# Designing a minibinder for a phospholipid N-methyltransferase

A tryptophan sits in a loop just beyond a β-strand of our target, the phospholipid N-methyltransferase from Thermoactinomycetaceae. A 72-residue minibinder is modelled against this site. However believable they seem, all the structures and binding effects here are computed, not measured.

Target sequence: MILERAKFIHKFVQSPREIGSITPSSRFLAHAMLKDIPWNQMKTIVELGAGTGVFTREIAKKVSLPTQTLIFEQDDDLRKDLEGQIPQFTYLKKAEELNHTLKQLHIPNVDAIISGLPFSNFSQSFTQEILDQVQSSLSENGSFITYQYSLHLRKELKNRFKNVQIDFVPWNLPPTFVYICTH

Starting binder: MKEKFRLKGPSARLFESKEELVKWAKLVFKSLLELLEYNDNVDFELGAYYDKEKGRPGLSIISEEVKEEEEE

Predicted complex (target, then binder):
Amino acid sequence: MILERAKFIHKFVQSPREIGSITPSSRFLAHAMLKDIPWNQMKTIVELGAGTGVFTREIAKKVSLPTQTLIFEQDDDLRKDLEGQIPQFTYLKKAEELNHTLKQLHIPNVDAIISGLPFSNFSQSFTQEILDQVQSSLSENGSFITYQYSLHLRKELKNRFKNVQIDFVPWNLPPTFVYICTH
Amino acid sequence: MKEKFRLKGPSARLFESKEELVKWAKLVFKSLLELLEYNDNVDFELGAYYDKEKGRPGLSIISEEVKEEEEE
């Protein structure tokens, strides 16, 4: 099963539909991640791990001034490409510098943090470092929204947040769990 | 700590072929089994069917939260 899943995912990833745009399957994930955010009430939004910008472009369709949007992406080429596409957002490199960045920009807290970070690939200590900063930077009514392909992060999030909602997105490739966490 | 579960997206999807459906069903079922290891309050049904109107095979997911009054 694990080997079959890996081959199955690899075959779909090689599809032309995965080149830099929303595919039919990724629209279910984007919907699950973004639909319940009250966009007209957001003062500051953060995306961690923007990648090729699938969610970044969807966020750009939904936000309007004066909402401030900060995009963290460690890959220099990906970040520069996104900045060229959506120059009105603020682009930053290191997710682990979230709190430092917020202080430098005089932003007291964040209303939504949307994460595509691959926590399953991080060391426990780095995961804890990122989640510490997420927890401390969220506003009282703010939401941390992240997706993972497994439930391995579940215990850590339940230990850190009073409320954890898990949405299962069966029609994304691969099928995906979305965590929505609030204080 | 409170944990809630929701299914997002339509409750059913049609596929171009039975082969595509089977591959997708294996991935979905693996994820549902993982969920059941950690959450006793949600029941799942995964069904395969043929949609005669559209002429295509389909996969459905039916899920319900198990509540205390429903268990009595």

The binder's first strand pairs through backbone hydrogen bonds with the target's strand from K162 to F168. Its helix lies across the target's F168, F177 and L151, while several of its side chains surround the tryptophan, W171. Each candidate is built on, and compared with, the best design so far, which we call the template.

## K to Q at position 2, K to L at position 4, K to N at position 8

What happens when the first strand loses three lysines? Predicted affinity hardly moves, and the template stays. All three positions keep their backbone pairing, which needs no particular side chain. The binder's N8 gains a hydrogen bond to the target's D167 and L4 touches the target's Q165, but binder W24 loses its bond to the target's backbone.

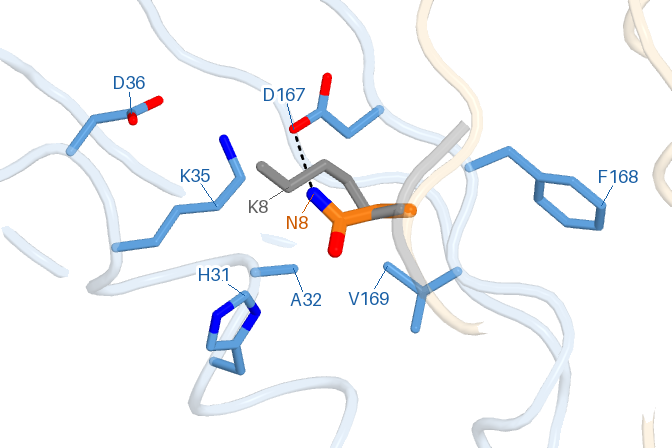
K to N at position 8 near the target's A32 and D167, with the old side chain gray, the new one orange and target residues blue. In every panel, a dashed line is a polar contact in that particular model; the text counts only contacts that most of the models share.

## K to Y at position 8

And a tyrosine here, by itself? It is expected to enhance affinity, and this candidate becomes the template. The lysine lay against the target's A32 and D167. The tyrosine keeps both, adds the target's H31 and K35, and hydrogen-bonds to H31. Its ring probably helps by covering more of the target's helix.

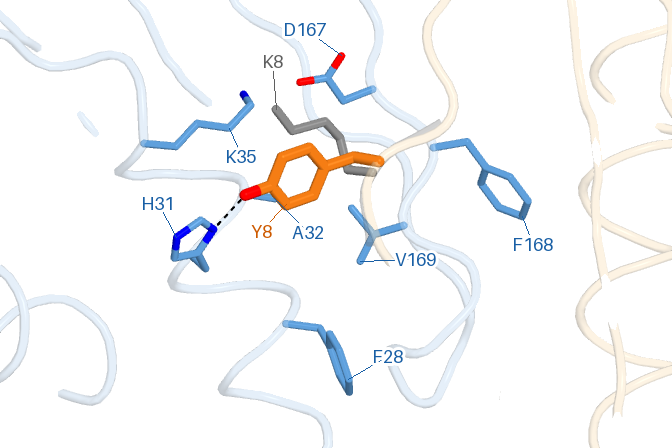
K to Y at position 8, overlaid near the target's H31, A32, K35 and D167.

## Y to T at position 8, S to G at position 31, G to K at position 47

How do two smaller residues and a new lysine fare? They leave expected affinity about level, so the template holds. Binder T8 trades the target's H31 and K35 for a hydrogen bond to D167. Binder G31 only grazes the target's F168 and F177, but the nearby L35 and E34 now reach those rings, perhaps compensating. Position 47 makes no lasting contact.

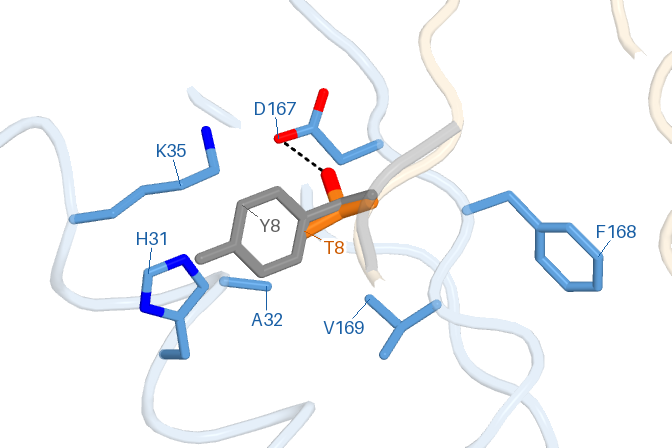
Y to T at position 8, overlaid near the target's H31, A32 and D167.

## R to Q at position 6, S to F at position 31, E to R at position 34

What if we rearrange charges and enlarge position 31? The candidate is expected to reduce affinity and is set aside. Binder Q6 loses the arginine's salt bridges to the target's D36 and D167, though it hydrogen-bonds to D167. Binder R34 gives up packing against the target's S150 and L151. Either loss could outweigh the wider hydrophobic contact of the binder's F31.

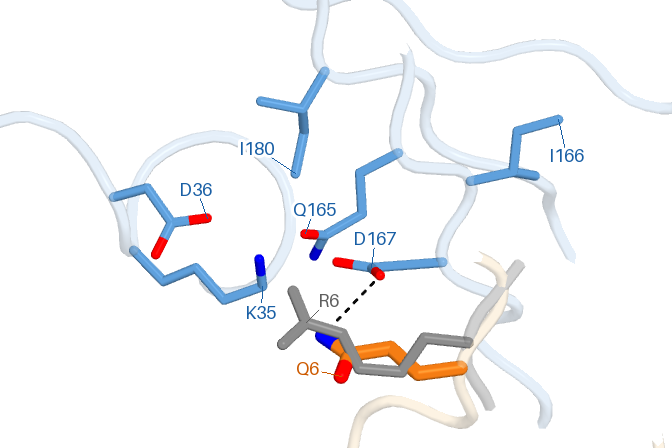
R to Q at position 6 near the target's K35, D36 and D167.

## L to V at position 7, S to G at position 31, Y to A at position 38

What comes of shrinking three side chains? Enhanced affinity is predicted, and all three replacements enter the template. Binder V7 still touches the target's P170, and G31 again makes little contact. Binder A38 loses the target's L151 but hydrogen-bonds to R154 through its backbone. The pose shifts, bringing binder F5 against the target's R154 and binder E34 against its F177. Less bulk may let the binder settle better, though no single replacement can take the credit.

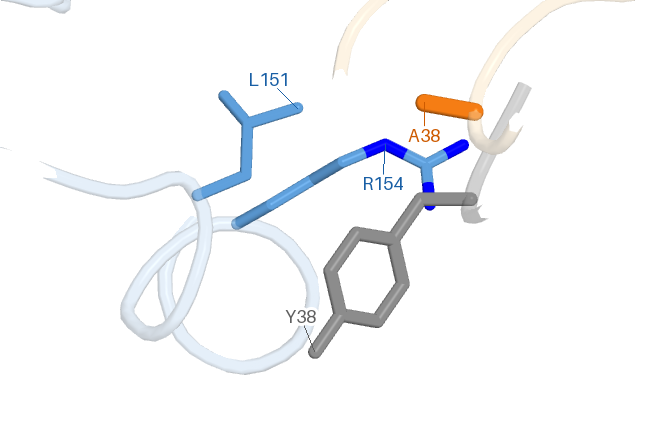
Y to A at position 38 beside the target's L151 and R154.

## K to T at position 4, R to Y at position 13, W to R at position 24

Suppose one position gains a ring and another loses one? Together the replacements are expected to enhance affinity, and all are carried forward. Binder R13 touched the target's W171 and bonded to its backbone; Y13 instead rests against both W171 and F28, a natural setting for an aromatic ring. Binder R24 packs less widely than the tryptophan did, but hydrogen-bonds to the backbone of target W171 in place of P170. Binder T4 preserves the strand pairing.

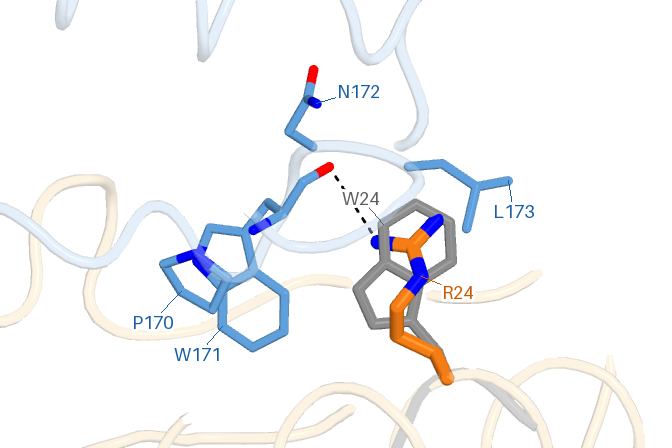
W to R at position 24, overlaid near the target's P170, W171 and L173.

## Y to F at position 13

Does the hydroxyl matter? Predicted affinity is essentially unchanged, and the template keeps its tyrosine. Phenylalanine meets the same target residues, F28 and W171, suggesting that the ring does the work.

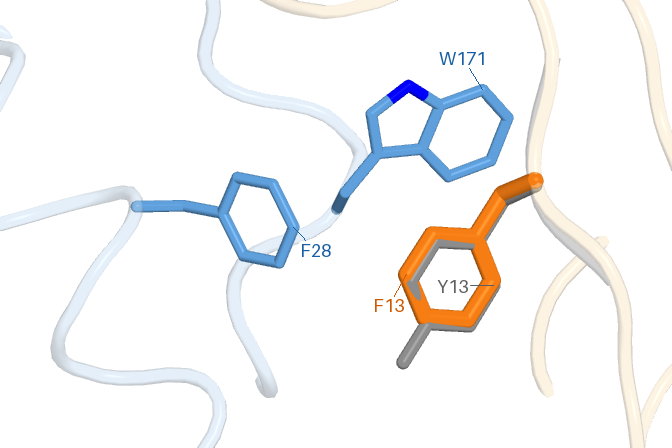
Y to F at position 13 beside the target's F28 and W171.

## I to N at position 61

What does a polar residue do in the fourth strand? This replacement is expected to reduce affinity and is dropped. Isoleucine touches the target's P170 and W171, whereas asparagine keeps only W171. An amide is probably a poor match for these largely nonpolar rings.

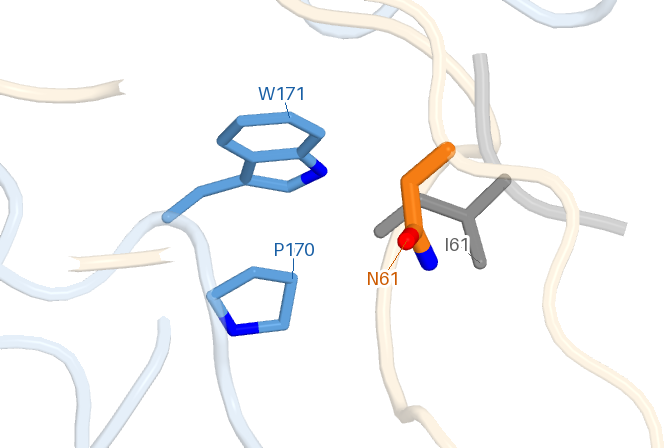
I to N at position 61 beside the target's P170 and W171.

## F to L at position 5, A to E at position 12, E to Q at position 34

How does this mixed set compare? No appreciable affinity change is predicted, so the template remains. Binder L5 keeps the target's I166 but loses R154, and position 12 stays peripheral. Binder Q34 reproduces the glutamate's contacts with the target's S150, L151 and F177, so the negative charge appears dispensable.

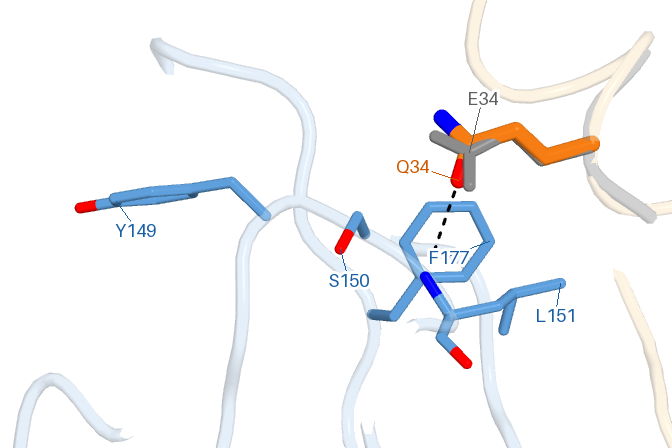
E to Q at position 34 near the target's S150, L151 and F177.

## S to R at position 11, E to L at position 16, I to E at position 62

What about two loop positions and one in the fourth strand? Expected affinity falls sharply, and the candidate is discarded. Binder R11 and L16 find the target's F12 and G20, but in the shifted pose binder Y13 leaves the target's F28 and W171, and binder R24 loses its bond to W171. Position 62 has no stable target contact either way, so any harm from it would be indirect, perhaps through the binder's fold.

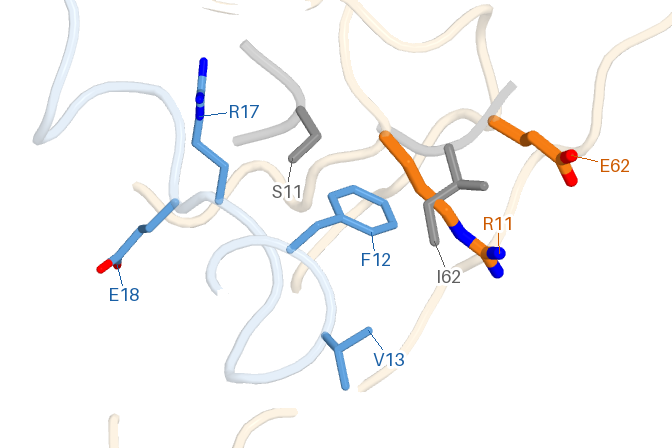
S to R at position 11 and I to E at position 62, with the target's F12, R17 and E18.

## K to D at position 2, E to R at position 45, R to W at position 56

What follows from changing three charged residues? The prediction is reduced affinity, leaving the template in place. Binder D2 retains the backbone pairing, R45 brushes the target's R5, and W56 gains contact with the target's R17. The pose moves, but these contacts do not clearly explain the loss.

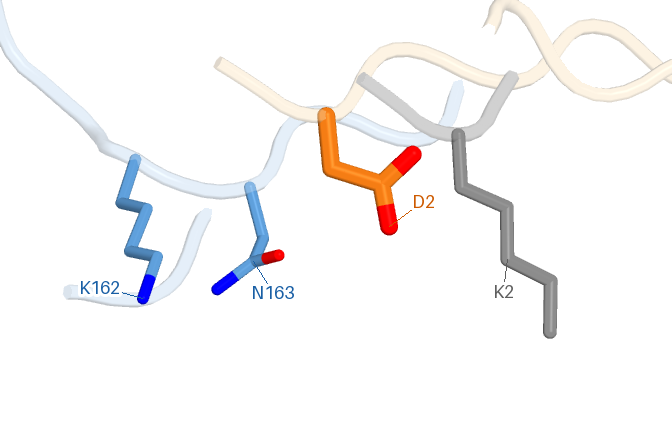
K to D at position 2 beside the target's K162 and N163.

## K to N at position 2, A to P at position 38, R to Y at position 56

And a set that includes a proline? It is expected to reduce affinity greatly and is not kept. No reliable pose emerges, so we have no new contacts to read. Proline could distort the binder's helix where A38 bonds to the target's R154, but the other replacements may contribute.

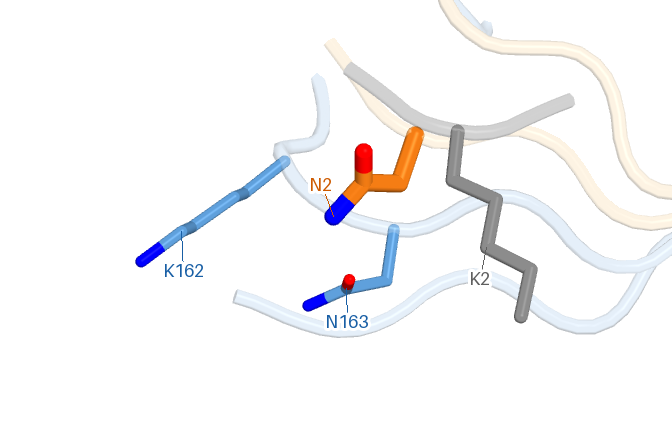
K to N at position 2 with the target's K162 and N163.

## F to Y at position 5, Y to Q at position 8, K to F at position 23

What happens when the aromatic residues are redistributed? Modelled affinity stays much the same, as does the template. Binder Q8 loses the target's H31 but keeps A32, K35 and D167. New interactions may offset this: binder Y5 hydrogen-bonds to the target's R154, and binder R6 regains a salt bridge to the target's D36. Binder F23 scarcely reaches the target.

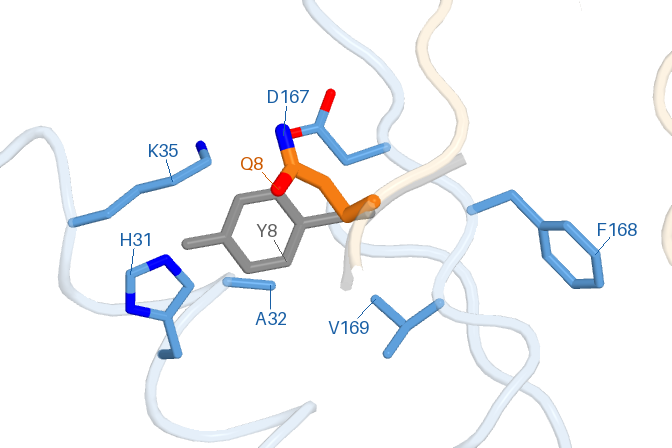
Y to Q at position 8 near the target's H31, A32, K35 and D167.

## Y to F at position 8, R to E at position 24, D to S at position 43

How do a lost hydroxyl and two charge changes play out? A large reduction in affinity is expected, and the template stands. The complex cannot be modelled with confidence. The replacements remove side chains that bond to the target's H31, W171 backbone and R5, respectively. Earlier candidates tolerate losing the H31 bond, which casts more suspicion on positions 24 and 43.

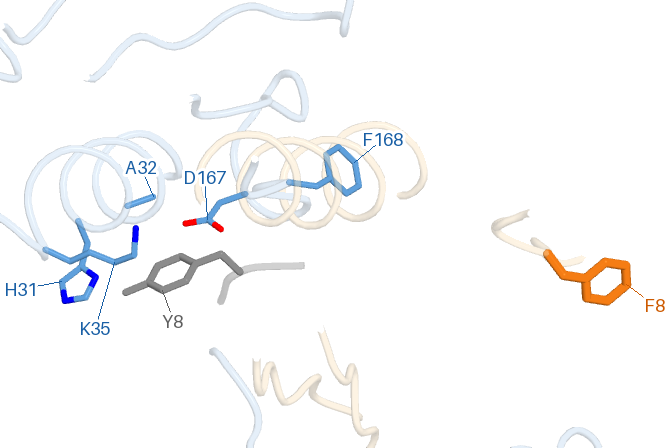
Y to F at position 8, laid onto the template's pose near the target's H31 and A32.

## S to R at position 11

What does this arginine do alone? Its predicted effect on affinity is negligible, and it is not adopted. The serine skims the target's W171, while the arginine forms a salt bridge and backbone bond with the target's E18. The earlier sharp fall therefore probably involves position 16 or 62.

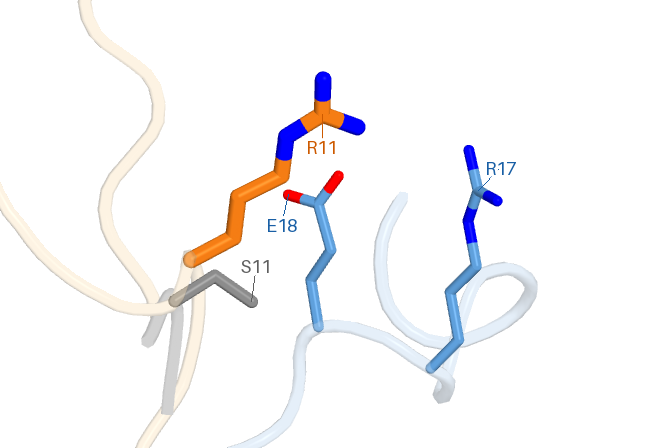
S to R at position 11 beside the target's R17 and E18.

## F to L at position 5, Y to E at position 8, Y to H at position 13

What if three aromatic residues change together? The candidate is expected to reduce affinity severely and is set aside, with no dependable pose. Binder L5 is tolerated in an earlier candidate. Likelier causes are E8, whose charge could repel the target's D167, and H13, a more polar partner for the target's F28 and W171.

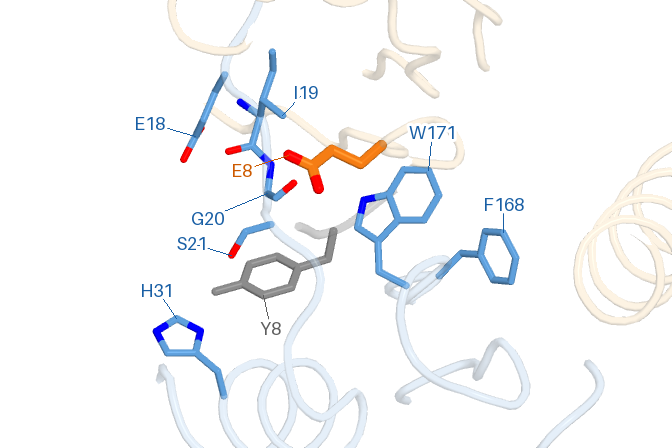
Y to E at position 8, laid onto the template's pose, with the target's H31, F168 and W171.

## The overall best design

The best design comes from the sixth candidate and is predicted to bind far better than the starting one. It carries T4, V7, Y8, Y13, R24, G31 and A38.

Final binder: MKETFRVYGPSAYLFESKEELVKRAKLVFKGLLELLEANDNVDFELGAYYDKEKGRPGLSIISEEVKEEEEE

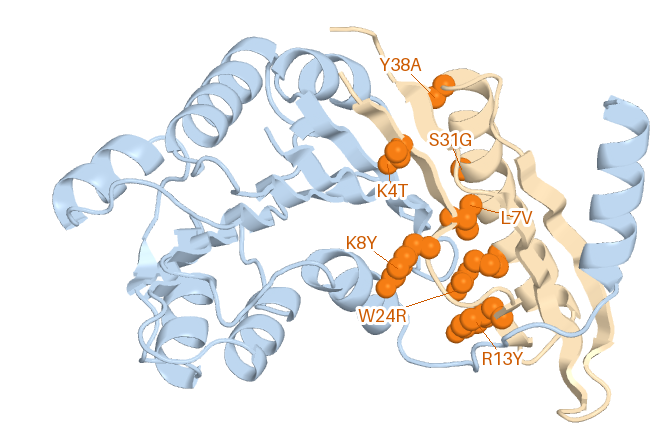
The final complex, with the target pale blue, the binder pale orange and side chains that differ from the start as orange spheres.

So what does this target want? The predictions favor backbone pairing through binder positions 2, 4, 6 and 8, with R6 beside the target's D167. Tyrosine at position 8 improves on lysine, although neutral polar residues serve in some combinations. Around the target's W171, they favor P10, tyrosine or phenylalanine at 13, arginine at 24, and hydrophobic residues at 59 and 61. On the binder's helix, they favor small residues at 31 and 38, glutamate or glutamine at 34, and leucines at 32 and 35 against the target's F168.

The clearest thing to avoid is a polar residue such as asparagine at position 61. With less certainty, since they appear only in combinations, the predictions also argue against acidic residues at 8, 24 and 62, proline at 38, and losing the salt bridges of binder R6 and D43.